The target is a LytR/AlgR family response regulator transcription factor from Gemmiger, possibly a single domain of it.

Target sequence: MQRLILYTPLADESRRLQQAVRSRMAAAGDEELQYLSFADAEAAAREIQTNGATLIGWDVSTEAARRALLPARAVCRSAFLLAIAERDTSPLLFLTPGIGPDSLVLRPVEKGEAERAAAEMAAELFRQAADDRRSFVIHSREGNRTVLYSSIYYFEARGRKIYLRLENQEIGFAGTLEQLETRLPPNFRRTHRSFVVNTDKIDRVLLTENTVVLWNGLSVPLSRSYKKEIKELPYG

Starting nanobody, numbered sequentially along the chain: EVQLVESGGGLVQAGGSLRLSCVASGIKFSNKMMAWYRQPPGNERDWVATIISGLTFVADSVKGRFTVSRDNAKNTLYLQMNSLEPEDTATYYCWDQANQIWGQGTLVTVSS

Modelled complex:
């Protein structure tokens, strides 16, 4: 669930910013965005630390508000941060790598300023959603590894692990092809009990040899039970 | 891969001017925050200037002498430095908030 966390002590400011974002989301025909508003910086910070955020709007005018933000920002570096500031707030206090604002609006936050900020926040939301659809995420003890679907040739099951094949390497992770298939884009198709192939990488299908040949010169098996489905696909 | 490369540094006489450039590859600039910092020899990195959402801010020590600007069509951040003083001697770095990366730096030496 995409989430907007908005901290400002000013109710009119909160309402104006939220309405501006809602209007942008409605105009783009976008999906779900959960809106959470707080007049208390500590409560907003706890919400971010507990449940994360996609977009953050934050009044950085007071030291207490900036202090509350820092631990929440540390665990949510990828979130888009709109800073809301008074014109007389020293830039040294909030224009720092530690806080890391992506965008800024100066008070008073009038309709035009709210609309500009909302446009930037919505654009970031759409960009992140598009990037998520383009990438496969591998989870490990050392963190997440992200691989573009367009760079993947196939997935192979070996024992209790799956091996993702790139041009020149393999990446192993725990899982089953059955679970994996429910998550993959439709251009990934099963060719064998142990292989799921990116059909965009198919050079040719050798039906008499039970083989699918890929653009990088690799080949994978094609079992009888999958021949009809693979034969009917467009490829090249 | 995103990289920032600063250029335009060098040796200049006090009272002179330089224009630093920071060129990005692998991204396009937007209205998101970018900044200039500097690290004098033997000292910590200090904030110099920021551009964010069409607004610009500079440190008090360079106000009236330095100007930050951005040309999104050229994918370049600039720092115009006028009336240079020996105290401006430092390695200058650009910062891109969107990708959370620093450039490699360009050395500015101001001789008396």
């Amino acid at each position: 669930m995409q989430r907007l966390i908005l901290y400002t002590p000013l109710a009119d400011e909160s309402r104006r910013l939220q309405q501006a974002v809602r209007s942008r989301m409605a105009a783009a025909g976008d999906e779900e965005l959960q809106y959470l508003s707080f007049a208390d910086a500590e409560a907003a910070a706890r919400e971010i630390q507990t449940n994360g955020a996609t977009l953050i709007g934050w009044d950085v005018s007071t030291e207490a508000a900036r202090r509350a933000l820092l631990p929440a920002r540390a665990v949510c570096r990828s979130a888009f941060l709109l800073a809301i500031a008074e014109r007389d707030t020293s830039p040294l206090l909030f224009l720092t790598p530690g806080i890391g604002p992506d965008s800024l609006v100066l008070r008073p936050v009038e309709k035009g300023e709210a609309e500009r900020a909302a446009a930037e926040m919505a654009a970031e939301l759409f960009r992140q959603a598009a990037d998520d659809r383009r990438s496969f995420v591998i989870h490990s003890r050392e963190g997440n590894r992200t691989v573009l679907y367009s760079s993947i040739y196939y997935f192979e099951a070996r024992g209790r692990k799956i091996y993702l094949r790139l041009e020149n390497q393999e990446i192993g992770f725990a899982g089953t092809l059955e679970q994996l298939e429910t998550r993959l884009p439709p251009n990934f198709r099963r060719t064998h009990r142990s292989f799921v192939v990116n059909t965009d990488k198919i050079d040719r299908v050798l039906l008499t040899e039970n083989t699918v040949v890929l653009w990088n010169g690799l080949s994978v098996p094609l079992s009888r039970s999958y021949k009809k489905e693979i034969k009917e696909l467009p490829y090249g | 891969e995103v990289q920032l490369v600063e250029s335009g540094g060098g040796l200049v006489q006090a009272g002179g001017s330089l224009r630093l450039s920071c060129v990005a590859s692998g991204i396009k600039f937007s209205n998101k925050m970018m900044a200039w910092y500097r690290q004098p020899p033997g000292n910590e990195r200090d904030w110099v200037a920021t551009i964010i959402s069409g607004l610009t801010f500079v440190a008090d020590s360079v106000k009236g002498r330095f100007t930050v600007s951005r040309d999104n069509a050229k994918n370049t951040l600039y720092l115009q430095m006028n009336s240079l003083e020996p105290e401006d001697t430092a390695t200058y770095y650009c910062w891109d908030q969107a990708n959370q990366i620093w450039g490699q730096g360009t050395l500015v030496t101001v001789s008396s």

All structures and effects on binding described here come from computational prediction, not from laboratory measurement.

The substitution A98→R, in CDR3 of the binder, is predicted to make a better binder than the starting design. The alanine only grazes D102, in a loop of the target. The arginine forms a salt bridge with that aspartate and hydrogen bonds to the backbone of the target's S78 and A79. Nearby, the binder's Q97 loses its packing on D102, while its M33 gains contact with the target's P101 and its S53 a hydrogen bond to E120. The new polar contacts plausibly outweigh the cost of bringing a positive charge close to the target's R73. This variant becomes the current lead.

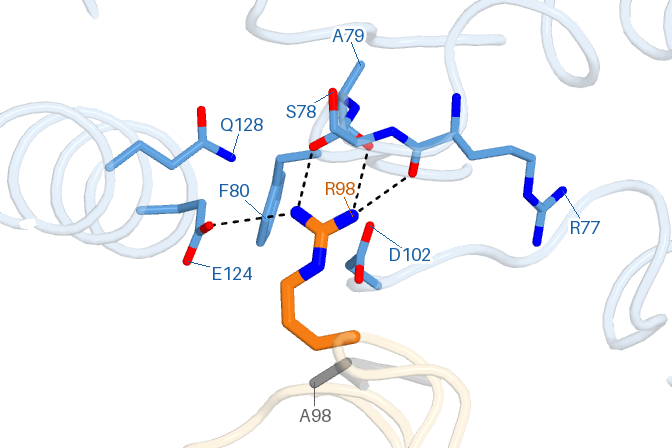
A98→R beside target residues S78, A79 and D102, with the old side chain in gray, the new one in orange and the target's residues in blue. Each close-up shows one of several predicted models, with close polar atoms joined by dashes; the discussion ignores those that don't recur across predictions.

The F29→Y variant, altered in CDR1, is expected to bind about as tightly as the current lead. The phenylalanine has no stable contact with the target, whereas the tyrosine lies against the target's R127. At the same time the binder's K32 loses its packing on F80 and its salt bridge with E124, and also moves away from the like charge of R127. These gains and losses may simply cancel, and the substitution is not kept.

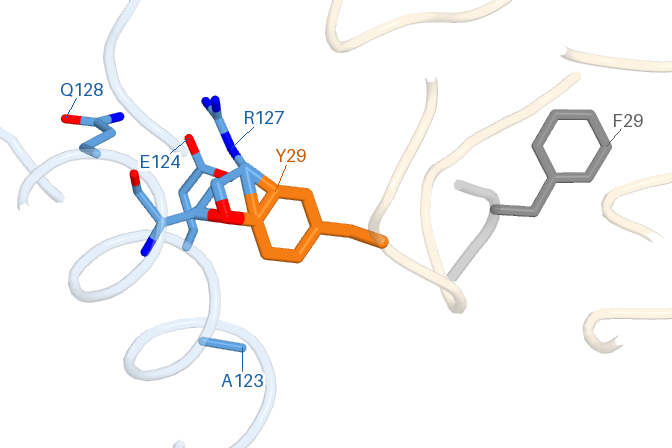
F29→Y near target residues E124 and R127, with the old binder laid onto the new pose.

Predicted binding rises with L55→Y in CDR2. The leucine rests on L104 and L106, in a strand of the target. The tyrosine keeps those contacts, extends them to V105, and hydrogen bonds to the backbone of L106 and to R116 in a target helix. The binder's N31 also gains a hydrogen bond to the target's E120. Tyrosine seems suited to this spot because its ring can cover a nonpolar surface while the residue also serves polar partners at the edge. The substitution joins R98 in the current lead.

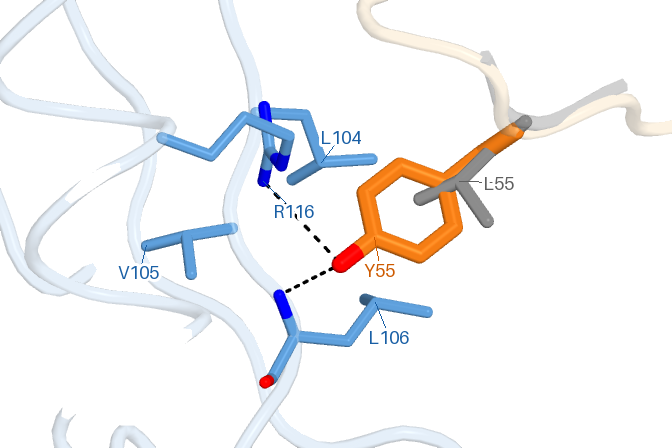
L55→Y with target residues L104, V105, L106 and R116.

With F57→K in place, also in CDR2, modelled binding is far weaker than for the current lead. The phenylalanine sits on a hydrophobic patch formed by the target's P91, L95 and L104. The lysine variant yields no reliable model of the complex, so its contacts cannot be described. A likely explanation is that the patch loses its aromatic cover and offers nothing to compensate a charged amino group. F57 stays.

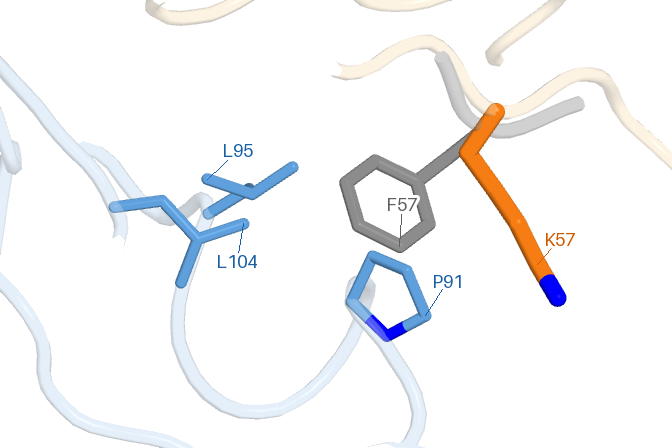
F57→K with target residues P91, L95 and L104.

Against the current lead, Q97→R in CDR3 is predicted to leave a poorer binder. The glutamine packs against G100 in the target's loop. The arginine preserves this contact and adds a hydrogen bond to the G100 backbone and a salt bridge with D102, but it also comes near the positive R73. Elsewhere, the binder's R98 loses its hydrogen bond to A79, N31 loses its bond to E120, and Y55 leaves V105 while gaining a bond to E113. In this setting the added salt bridge apparently does not repay the repulsion and rearrangement, and the variant is set aside.

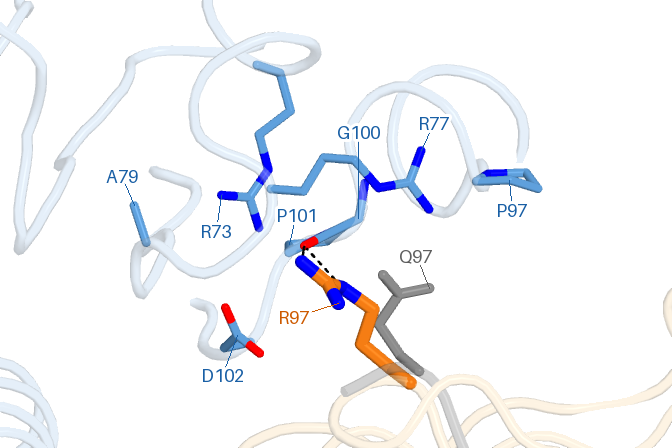
Q97→R among target residues R73, G100 and D102.

A variant with a smaller residue at the same position, Q97→T, is computed to bind less tightly than the current lead. Where glutamine packs on the target's G100, threonine only brushes G100 and R77. The binder's K32 gains contact with D102, but the backbone hydrogen bond between the binder's M33 and that aspartate disappears. Threonine is probably too short to fill the space against the loop, and Q97 is retained.

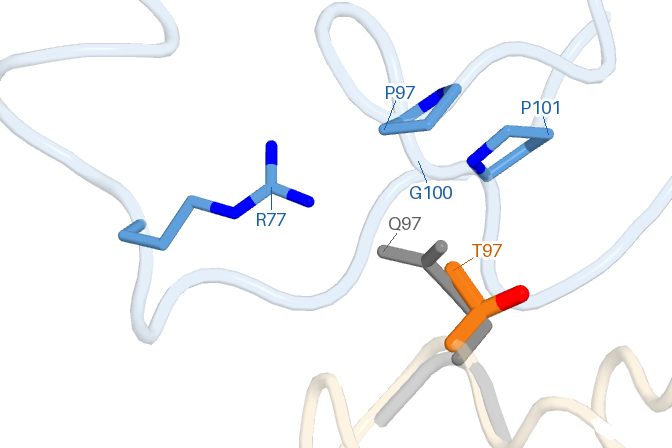
Q97→T near target residues R77 and G100.

Given S53→I in CDR2, predicted binding drops sharply. The serine is closely engaged with the target, hydrogen bonding to S103, E120 and the backbone of L104, and packing on L104 as well. Isoleucine touches S103 and E120 but has no hydroxyl to offer them. The bonds from the binder's N31 to E120 and from its M33 to D102 are also lost. The result suggests that a branched hydrocarbon here leaves polar target groups unsatisfied and unsettles the neighboring contacts. The substitution is rejected.

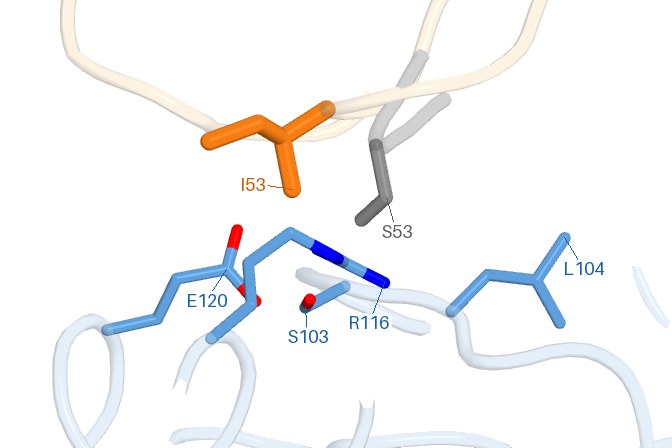
S53→I with target residues S103, L104 and E120.

With F57→H, binding is expected to be weaker than for the current lead. Of the target residues under the phenylalanine, histidine still reaches P91 but no longer L95 or L104. A new hydrogen bond from the binder's R98 to the backbone of the target's R77 does not make up the difference. The penalty is milder than with lysine, and together the two variants suggest that this patch prefers a large nonpolar ring to a smaller polar ring or a charged chain. F57 again stays.

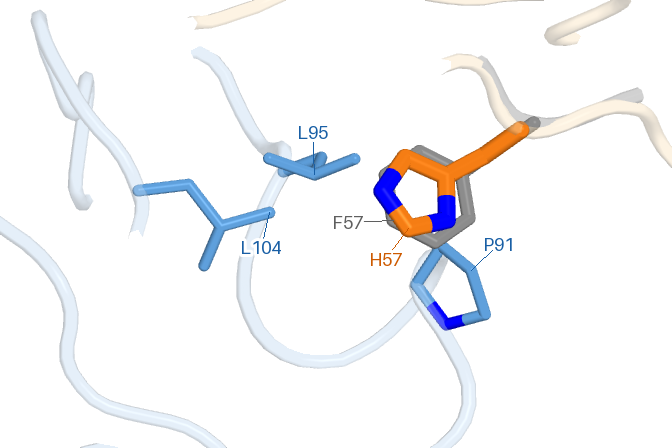
F57→H with target residues P91, L95 and L104.

The substitution S53→W is predicted to give a poorer binder than the current lead. Tryptophan lies against the target's helical residues R116 and E120, giving up the serine's hydrogen bonds and its contact with the strand at S103 and L104. The binder's K32 gains packing on D102 and its Y55 a hydrogen bond to E113, while N31 loses its bond to E120. Packing by a large ring appears to be an inadequate replacement for the serine's polar network, and the variant is dropped.

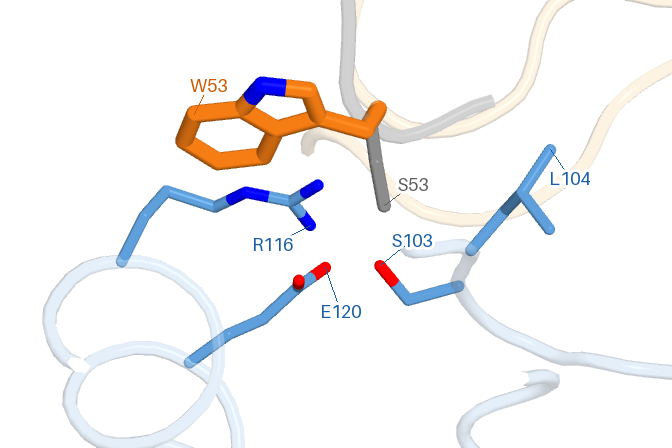
S53→W with target residues S103, L104, R116 and E120.

The S53→Y variant is modelled as binding less tightly than the current lead. Like tryptophan, tyrosine rests on the target's R116 and E120 and makes none of the serine's hydrogen bonds. Once more the binder's K32 gains contact with D102 and its N31 loses the bond to E120. A hydroxyl alone is thus unlikely to suffice, since it presumably has to sit close to the main chain to reach the same partners. The contacts do not settle why isoleucine fares worse than either larger residue. S53 is kept.

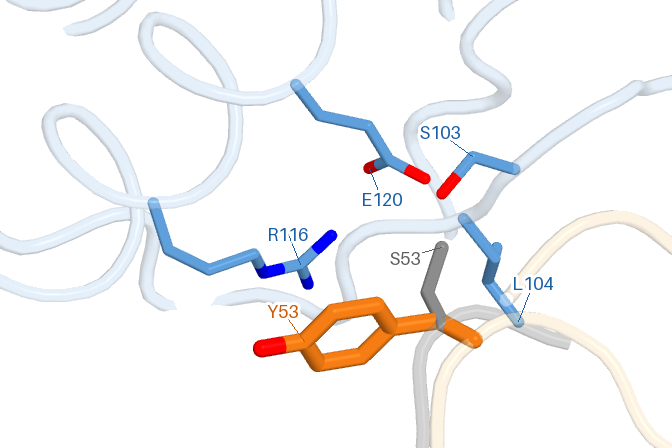
S53→Y with target residues S103, L104, R116 and E120.

Predicted binding stays about level with R98→H. The arginine's salt bridge with the target's D102 and its hydrogen bonds to the backbone of S78 and A79 give way to a histidine that packs on D102 and hydrogen bonds to it. The close approach to the like-charged R73 goes too. This suggests that a polar contact with D102 matters more than a full positive charge, with the relief of repulsion perhaps offsetting the lost bonds. In the absence of a gain, the current lead keeps R98.

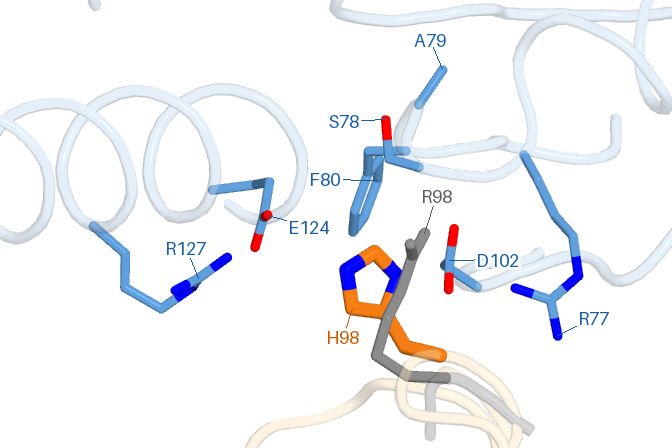
R98→H near target residues S78, A79 and D102.

With R98→Y in place, computed binding is weaker than for the current lead. The tyrosine packs on and hydrogen bonds to the target's E124, abandoning the arginine's contacts with D102, S78 and A79. The binder's Q97 gains a hydrogen bond to the G100 backbone, but its M33 loses the backbone bond to D102. The pattern at position 98 is consistent: arginine and histidine engage D102, and alanine and tyrosine, which do so barely or not at all, fare worse. The substitution is not adopted.

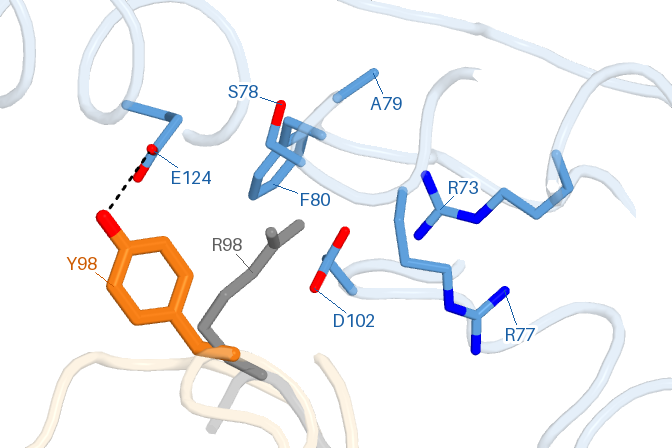
R98→Y near target residues S78, A79, D102 and E124.

Against the current lead, T50→G in CDR2 is expected to leave a poorer binder. Threonine packs on the target's L95, and glycine, lacking a side chain, makes no lasting contact. The binder's I52 takes up contact with L95, and its S53 and Y55 gain hydrogen bonds to R116 and E113, respectively. However, M33 loses both its packing on P101 and its backbone bond to D102, and Y55 leaves V105. The threonine may therefore help to seat the binder as well as cover L95, and it is retained.

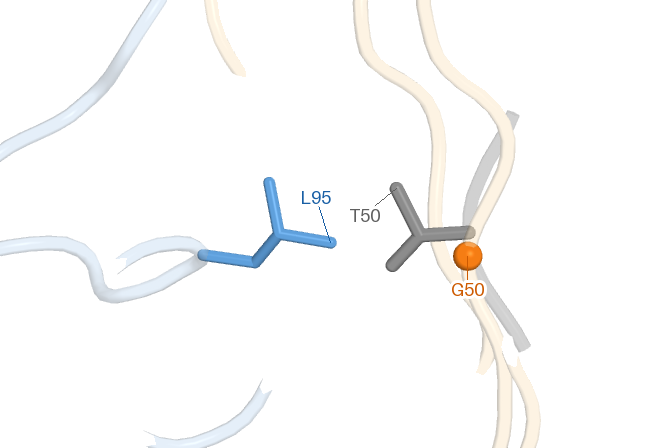
T50→G beside target residue L95.

The K32→L variant, altered in CDR1, is predicted to bind more tightly than the current lead. The lysine packs on the target's F80 and forms a salt bridge with E124, but lies close to the positive R127. Leucine keeps the contact with F80, adds packing on E120, and dispenses with both charge interactions. The binder's M33, Q97 and R98 all gain packing on D102, although M33 leaves L95 and P101 and N31 loses its bond to E120. An exposed salt bridge beside a like charge may be worth little, so a nonpolar side chain on F80 and a closer fit around D102 plausibly account for the gain. This variant, carrying L32, Y55 and R98, becomes the current lead.

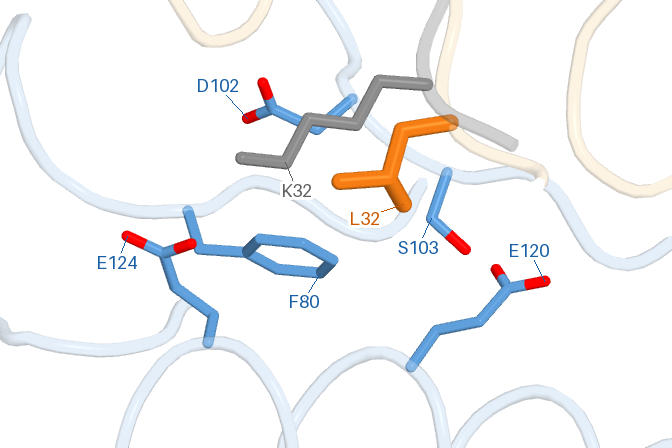
K32→L with target residues F80, E120 and E124.

When Q97→R is made again, now alongside L32, predicted binding stays about level with the current lead. Here the glutamine already hydrogen bonds to the backbone of the target's G100 and packs on G100 and D102. Arginine keeps these contacts and adds a salt bridge with D102 and a hydrogen bond to the R77 backbone, while again approaching R73. The losses elsewhere that accompanied it in the K32 background do not recur, which may explain why it is now tolerated. It brings no clear benefit in either setting, so Q97 remains.

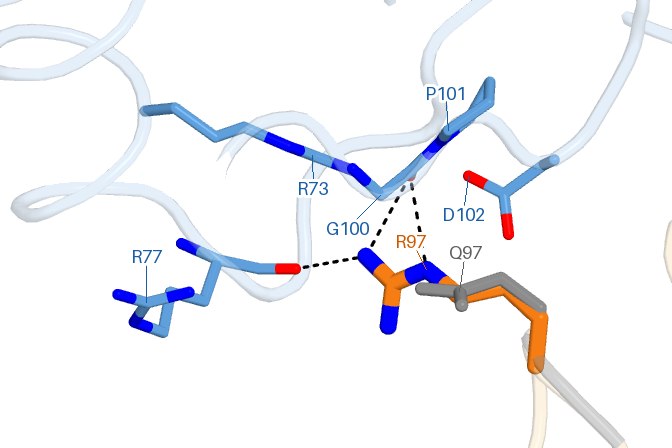
Q97→R in the L32 background, among target residues R73, R77, G100 and D102.

The best design overall combines A98→R, L55→Y and K32→L. It has a confidently modelled interface and is predicted to bind far better than the starting nanobody.

Final sequence: EVQLVESGGGLVQAGGSLRLSCVASGIKFSNLMMAWYRQPPGNERDWVATIISGYTFVADSVKGRFTVSRDNAKNTLYLQMNSLEPEDTATYYCWDQRNQIWGQGTLVTVSS

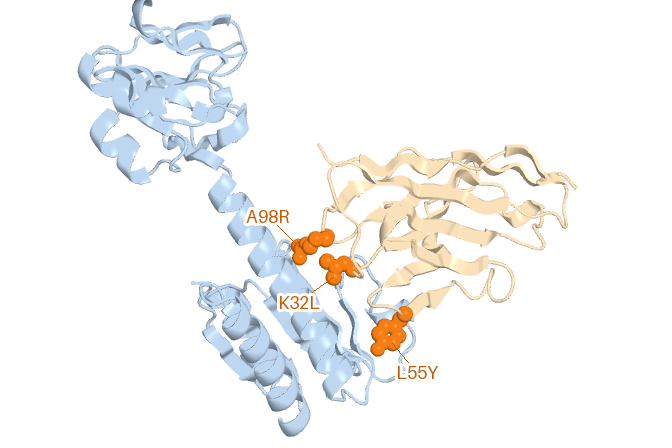
The whole final complex, with the target in pale blue, the binder in pale orange and the side chains that differ from the start as orange spheres.

The predictions favor a binder that covers the target's nonpolar surface while satisfying the polar groups beside it. CDR2 supplies much of this. Position 57 is best served by a large hydrophobic ring over the target's P91, L95 and L104, and position 55 by a tyrosine that packs on L104 and L106 and hydrogen bonds to the strand. The binder's T50 covers L95, its I52 lies along P101 to L104, and its framework residue W47 rests on L92. Position 53 calls for a small polar side chain, serine among those tried, to bond with the target's S103, E120 and L104 backbone.

CDR1 and CDR3 converge on the target's D102. The models favor an arginine or histidine at binder position 98 that engages this aspartate, a side chain as long as glutamine at 97 to reach G100, and a nonpolar leucine at 32 against F80. They also favor preserving the backbone hydrogen bond from the binder's M33 to D102, whose loss is seen only in variants predicted to bind less well. They disfavor polar or charged residues at 57, branched hydrophobic or aromatic residues at 53, removal of the side chain at 50, and a residue at 98 that turns away from D102. Extra positive charge is no dependable route to higher predicted affinity, probably because the target's acidic residues here have R73 and R127 as neighbors.